# Side-chain replacements in a minibinder against a lysozyme inhibitor

A phenylalanine ring, carried on a loop near a set of strands, marks the binding site on this lysozyme inhibitor from Enterobacterales. All structures and outcomes here are computational predictions, untested by experiment.

Target sequence: MKKALLITTLVTTALMPVVSQAFGNRDAWVSGYAQGTAEYIILGKWQSQLYLACDSYGDKPEMLIFTDESGRQVSTDSNQRIMVKIDREEAADVSETASHVGADNFAWMWDKLRTGKQVTVSGDGVKPATFTLKGAGKTLPAYKDSSCVAEFAR

Starting 90-residue minibinder: MFKSLEEAKEWLKELYKEYPILMIQYILFQLRYIVYNSDDPEKAAEEFKKNFKRRIDPKVFDKMFEFAQFLYEQGIDEDEFSDIVAEAAQ

Computed backbone of the complex, before any changes:
Amino acid sequence: MKKALLITTLVTTALMPVVSQAFGNRDAWVSGYAQGTAEYIILGKWQSQLYLACDSYGDKPEMLIFTDESGRQVSTDSNQRIMVKIDREEAADVSETASHVGADNFAWMWDKLRTGKQVTVSGDGVKPATFTLKGAGKTLPAYKDSSCVAEFAR
Amino acid sequence: MFKSLEEAKEWLKELYKEYPILMIQYILFQLRYIVYNSDDPEKAAEEFKKNFKRRIDPKVFDKMFEFAQFLYEQGIDEDEFSDIVAEAAQ
């Protein structure tokens, strides 16, 4: 039916009205800013989502949450392994930024998200899912200009 | 527990003043999925809650779960749920 999705909109854009049967926009990264937090999200197939948050006050570490196609999650707050594979680059562990290695991986991932074509995320207890990076560079600021710069990435 | 849909909507408007908008929506839409589709919503919500220990007051998270349960009990379908959550952020 040609009319089935006329009400589709980006649910995660608090700046715009949300009209959709779901957050099923797999084609566009969305950003927001509220309560001192810069937020970024992309949707994939089924329940899959990739969410990033940066505390502009510097009081809380960055947050990454990955939800797989079946609705199970891993996050930087859950003490679970999270791996990202961007295009043909080597997979990187982005589970934490409390070490120089972890902080360097997260910084690398951030800037690669801005320039790559797709990212596949995997982790403990979840199934891998893939997200488009088209347009991500217009939505995500450069890592050095973001509110997500970790102390150990300096 | 909420006593009316109006009370739930007003509570949600106040919640948006305390927490990031996309984070609230992310949590509520996952809780909707959990409440509307899981055999054991309480167990699934507790597992999901672990991702927010440093971000959301646990009591507030529990009330977000009550919000999703309340809307389900009122017969609100998933599309209407989305509309209510989005409209409260405006």
């Amino acid at each position: 039916m040609k009319k089935a999705l006329l009400i589709t909109t980006l649910v995660t854009t608090a700046l715009m009205p949300v009209v959709s049967q779901a957050f099923g926009n797999r084609d566009a990264w969305v950003s927001g800013y509220a309560q001192g937090t810069a937020e970024y999200i992309i949707l994939g197939k089924w329940q899959s989502q990739l969410y990033l948050a940066c505390d502009s006050y510097g009081d809380k570490p960055e947050m990454l949450i990955f939800t797989d196609e079946s609705g199970r999650q891993v996050s930087t707050d859950s003490n679970q392994r999270i791996m990202v594979k961007i295009d043909r680059e080597e997979a990187a562990d982005v589970s934490e930024t409390a070490s120089h290695v972890g902080a360097d991986n997260f910084a690398w991932m951030w800037d690669k998200l801005r320039t790559g074509k797709q990212v596949t995320v995997s982790g403990d207890g979840v199934k891998p899912a893939t997200f488009t990076l088209k347009g991500a560079g217009k939505t995500l600021p450069a890592y050095k200009d973001s509110s997500c710069v970790a102390e150990f990435a300096r | 527990m909420f006593k009316s849909l109006e009370e739930a909507k007003e509570w949600l408007k106040e919640l948006y003043k305390e927490y990031p908008i996309l984070m609230i929506q992310y949590i509520l839409f996952q809780l909707r999925y959990i409440v509307y589709n899981s055999d054991d919503p309480e167990k699934a919500a507790e597992e999901f809650k672990k991702n927010f220990k440093r971000r959301i007051d646990p009591k507030v998270f529990d009330k977000m779960f009550e919000f999703a349960q309340f809307l389900y009990e009122q017969g609100i379908d998933e599309d209407e749920f989305s509309d209510i959550v989005a409209e409260a952020a405006q």

The starting design meets the target mainly through helices 2 and 3 and their neighboring loops. Each round makes one replacement in the baseline, the best design so far.

## Round 1: Y19T

Binder Y19, in the loop after helix 1, grazes target Q35. Threonine here is predicted to destabilize the complex severely. No reliable pose emerges, suggesting that the ring supports the binder's own structure.

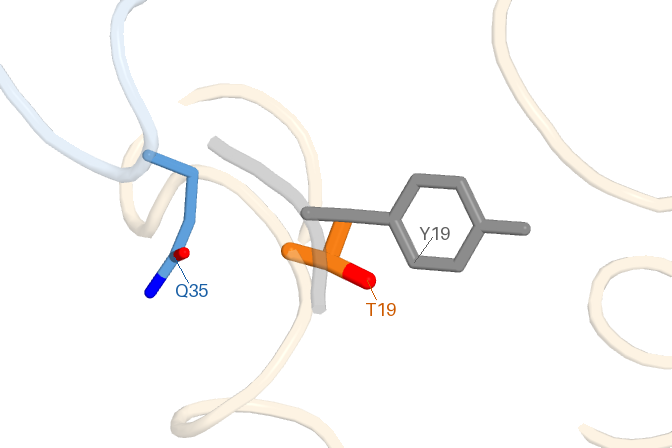
Y19T near target Q35, with the old side chain gray, the new one orange and target residues blue. Dashes in these pictures mark polar contacts in a single prediction; the text follows the consensus of the predictions, so the two can differ.

## Round 2: Q90W

Tryptophan replaces the binder's terminal Q90, which has no persistent target contact. The modelled interaction gets much weaker. The variant cannot be placed with confidence, a result the original contacts do not explain.

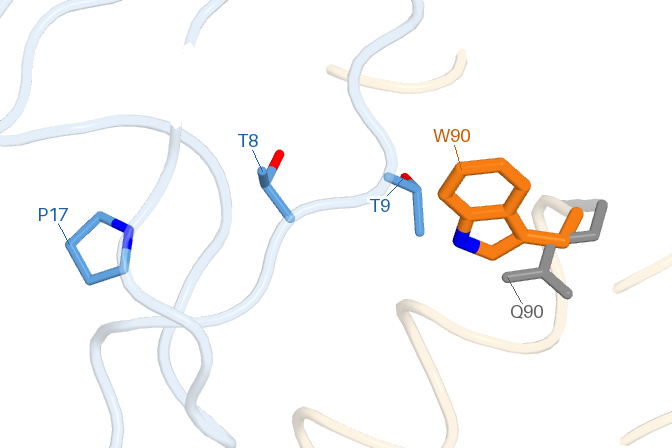
Q90W with target T8, T9 and P17.

## Round 3: Y33R

Binder Y33, on helix 2, rests against target Q47. Arginine is predicted to be strongly deleterious. The binding arrangement becomes uncertain, perhaps because a flexible, charged chain substitutes poorly for a flat ring.

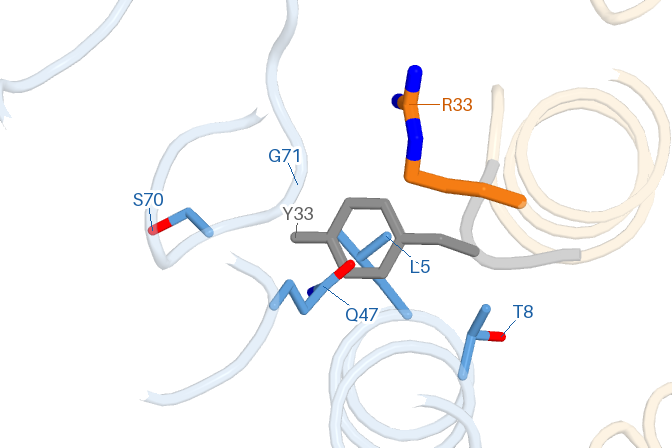
Y33R with target Q47, S70 and G71.

## Round 4: F29M

On helix 2, binder F29 lies against the target's loop phenylalanine, F23. Methionine is predicted to diminish binding. It still meets F23, and binder Q25 and A86 gain contact with target A22, but a flexible thioether probably fits F23 less well than a second ring.

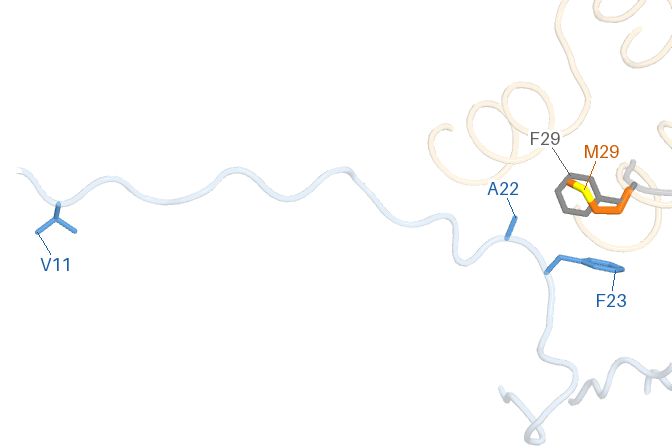
F29M with target A22 and F23.

## Round 5: F48Y

This replacement adds a hydroxyl to binder F48, which contacts target Q73 from helix 3. It is predicted to destabilize the complex greatly. No dependable pose remains, possibly because the hydroxyl lacks room or a hydrogen-bond partner.

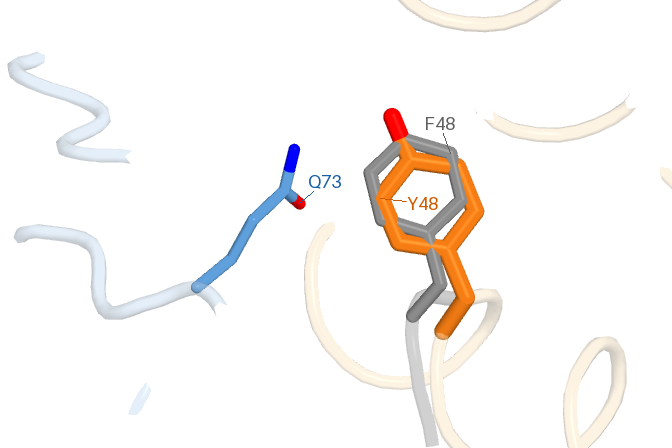
F48Y with target Q73.

## Round 6: K17S

Binder K17, on helix 1, makes a backbone hydrogen bond to target Q35. Serine is predicted to be neutral, and the baseline keeps lysine. The bond persists, as expected of a main-chain contact, while binder F29 gains contact with target A22.

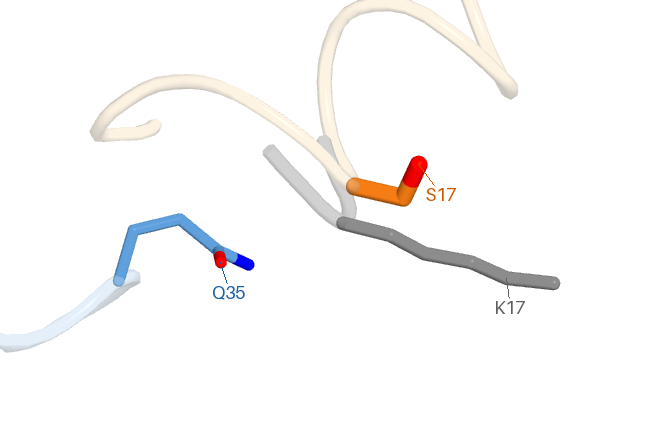
K17S with target Q35.

## Round 7: I21T

At the start of helix 2, binder I21 sits against target A34. Threonine is predicted to be beneficial, and I21T joins the baseline. T21 only brushes target A34 and E39, while binder Y26 gains packing against target Y51. A smaller, polar side chain may suit the neighborhood of acidic E39 and let the helix settle.

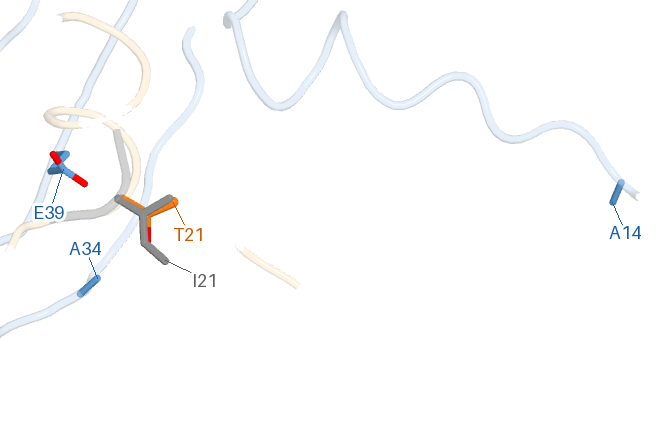
I21T with target A34 and E39.

## Round 8: Y26A

Binder Y26, on helix 2, contacts target Q49, Y51 and I65 and hydrogen-bonds to T67. With alanine, the modelled interaction gets weaker. A26 makes a backbone hydrogen bond to target Q73, and binder L22 reaches target I41 and Y51. However, binder Q30 and N51 lose their links to target G71 and S75, respectively, suggesting that the ring also helps position other interface residues.

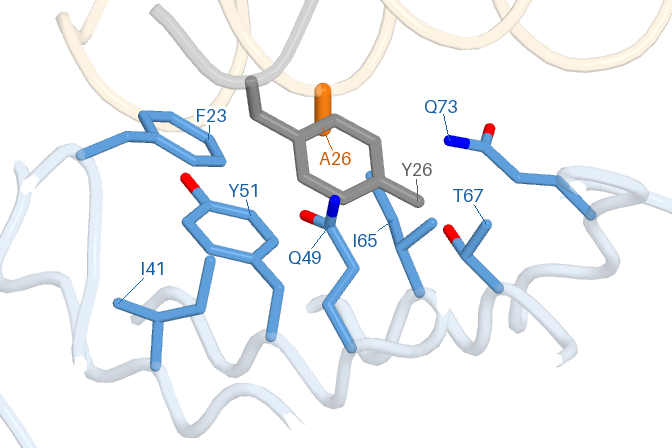
Y26A with target Q49, Y51, I65, T67 and Q73.

## Round 9: M23I

Binder M23, on helix 2, leans on target Y51 and hydrogen-bonds through its backbone to E39. Isoleucine is predicted to diminish binding. Both contacts survive and others appear, including a hydrogen bond from binder K53 to the target D77 backbone, but binder R55 loses its salt bridge to D77. The branched side chain may shift how the binder sits.

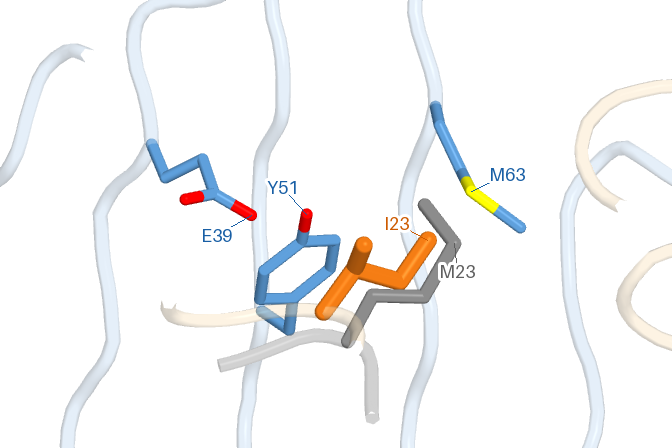
M23I with target E39, Y51 and M63.

## Round 10: F29D

Aspartate replaces binder F29, the ring against target F23. The modelled interaction is essentially unchanged, so the baseline stands. D29 still touches F23 and hydrogen-bonds to target Q47 and Q49, and binder Q30 also bonds to Q47. These polar gains plausibly offset losing both the ring and the contact between binder Y26 and target Y51.

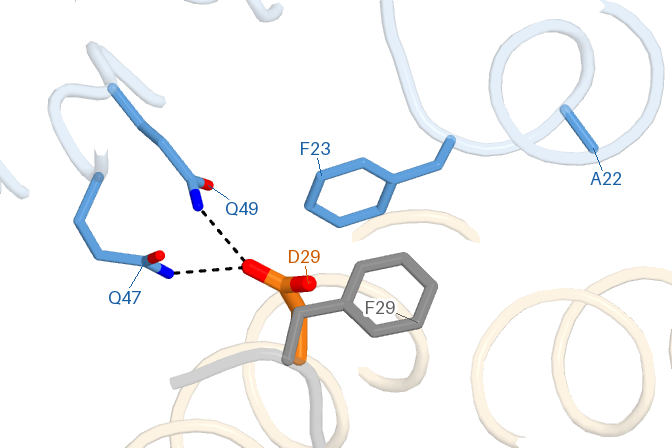
F29D with target F23, Q47 and Q49.

## Round 11: F48Y

Tyrosine again replaces binder F48 beside target Q73, now with T21 present. The change is predicted to be strongly deleterious. The pose is again unresolved, so the apparent intolerance of the hydroxyl holds in both backgrounds.

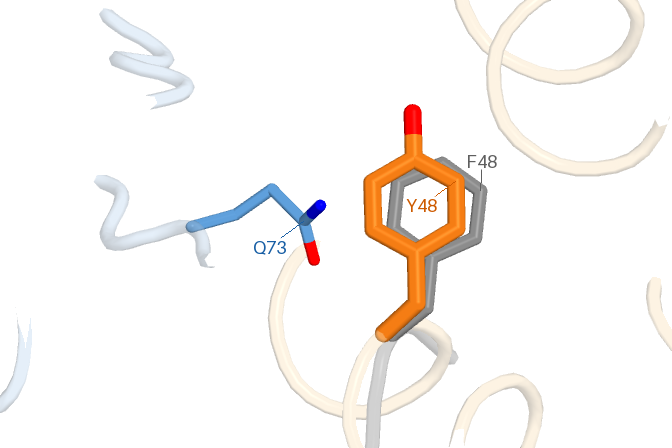
F48Y beside target Q73.

## Round 12: R55D

Binder R55, in the loop after helix 3, hydrogen-bonds to the backbone of target P61 and E62, contacts M63 and forms a salt bridge with D77. Aspartate is predicted to diminish binding sharply. No trustworthy pose results. A short acidic side chain probably cannot reach these partners and may repel D77.

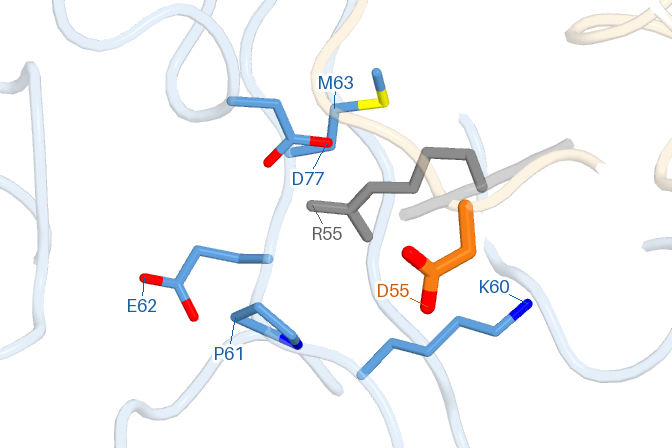
R55D laid onto the earlier design's pose, with target P61, E62, M63 and D77.

## Round 13: A86F

Binder A86, on helix 5, lightly touches target A22. Phenylalanine is predicted to destabilize the complex. The new ring reaches target F23, but binder Y26 loses contact with target Y51, so bulk at this edge may displace helix 2.

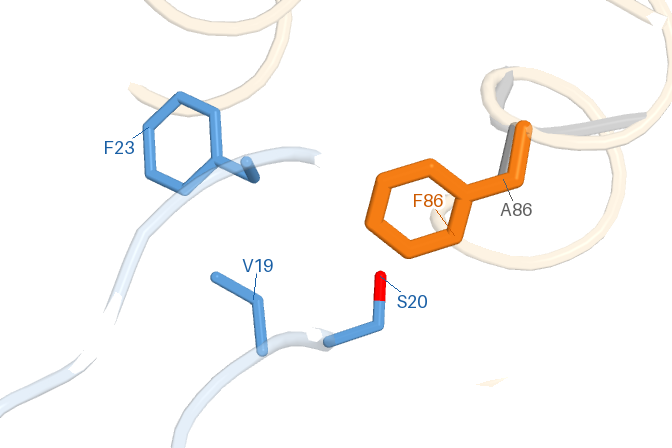
A86F with target V19, S20 and F23, the old binder laid onto the new pose.

## Round 14: Y26T

Threonine replaces binder Y26, which engages target Q49, Y51, I65 and T67. The modelled interaction gets weaker. T26 only skims target F23, I41, Q49, Y51 and Q73. Binder Q30 gains packing against target G71, but binder N51 again loses target S75. Like alanine, threonine seems too short to fill the ring's place.

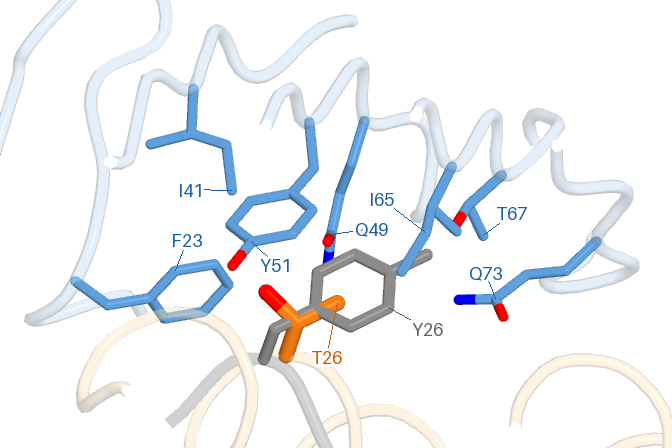
Y26T with target Q49, Y51, I65 and T67.

## Round 15: E18P

Binder E18, at the end of helix 1, makes glancing contact with target Q35. Proline is predicted to be highly deleterious. The binder has no reliable placement, perhaps because proline, rigid and lacking an amide hydrogen, distorts the helix end.

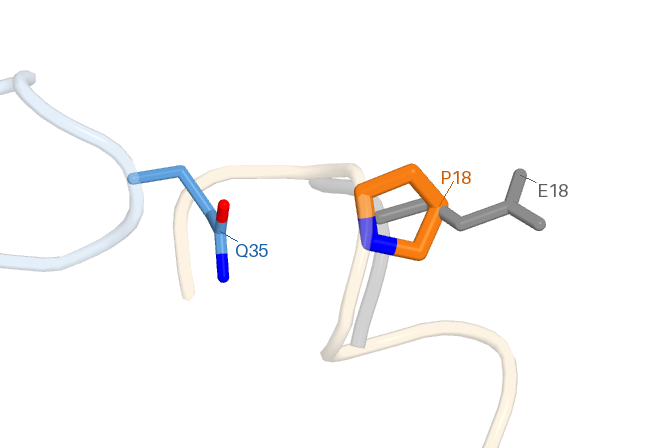
E18P with target Q35.

## Round 16: F29A

Alanine removes the ring that binder F29 presents to target F23. This is predicted to destabilize the complex severely. A29 still touches F23, but binder Y26 loses target Y51. The likely problem is that a methyl group offers neither extensive packing nor aspartate's compensating hydrogen bonds.

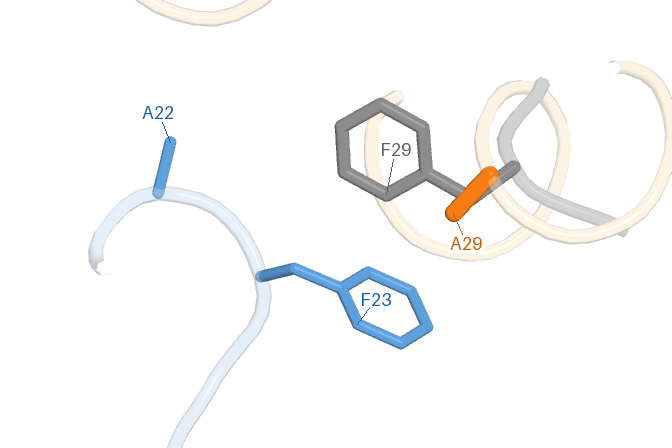
F29A with target A22 and F23.

## Round 17: Y19W

Tryptophan enlarges binder Y19, the loop residue in marginal contact with target Q35. The modelled interaction gets far weaker. As with threonine, no clear pose emerges, suggesting that the loop needs tyrosine's particular shape or hydroxyl.

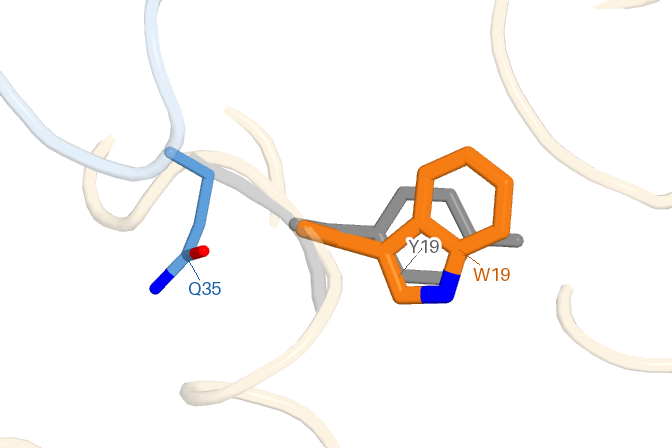
Y19W with target Q35.

## Round 18: F29R

Arginine replaces binder F29 against target F23. It is predicted to boost binding greatly, and F29R joins the baseline. R29 lies against target F23, L43, Q47 and Q49 and hydrogen-bonds to the backbone of W46 and Q47. Binder Q25 and Y26 gain hydrogen bonds to the target backbone at F23 and T67, respectively, and binder Q30 packs against target G71.

Arginine appears to combine what phenylalanine and aspartate each offer: its long stem supplies broad packing, while its guanidinium group reaches polar partners. Methionine and alanine give up the ring without adding such bonds.

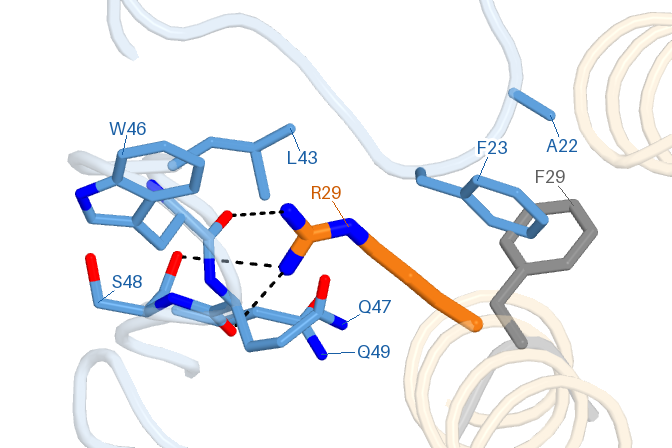
F29R with target F23, L43, W46, Q47 and Q49.

## The design with I21T and F29R

The best design carries I21T and F29R, and its modelled interaction is far stronger than that of the starting design, with a confidently predicted interface.

Final sequence: MFKSLEEAKEWLKELYKEYPTLMIQYILRQLRYIVYNSDDPEKAAEEFKKNFKRRIDPKVFDKMFEFAQFLYEQGIDEDEFSDIVAEAAQ

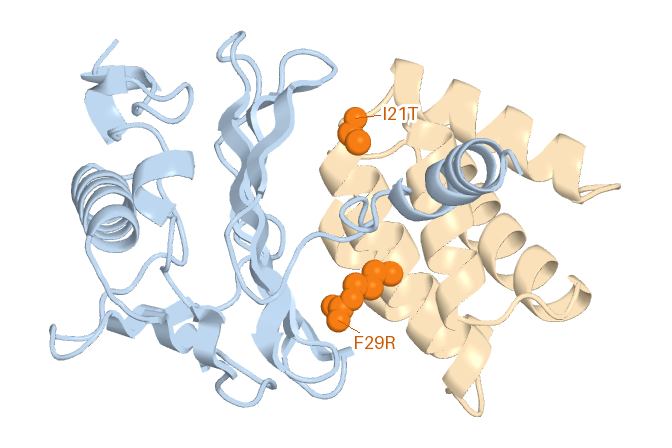
The whole complex, with the target pale blue, the binder pale orange and the I21T and F29R side chains as orange spheres.

## What the predictions favor

The predictions favor an interface centered on binder helix 2. At its start, the backbone of residues 21 to 23 hydrogen-bonds to target E39, with threonine preferred over isoleucine at 21 and unbranched methionine at 23 against target Y51. Position 26 favors tyrosine, which spans target Q49, Y51 and I65 and bonds to T67. Position 29 does best with arginine, long enough both to cover target F23 and to reach the backbone of W46 and Q47.

Around this core, the predictions favor keeping binder Y33 against target Q47, F48 against target Q73 and positively charged R55 near target D77. They disfavor small side chains at binder position 26, alanine or methionine at 29, a hydroxyl on F48, charge reversal at 55 and bulky aromatics at 86 or 90. They also favor retaining binder Y19 and avoiding proline at 18, so even positions with little target contact cannot be assumed free to change.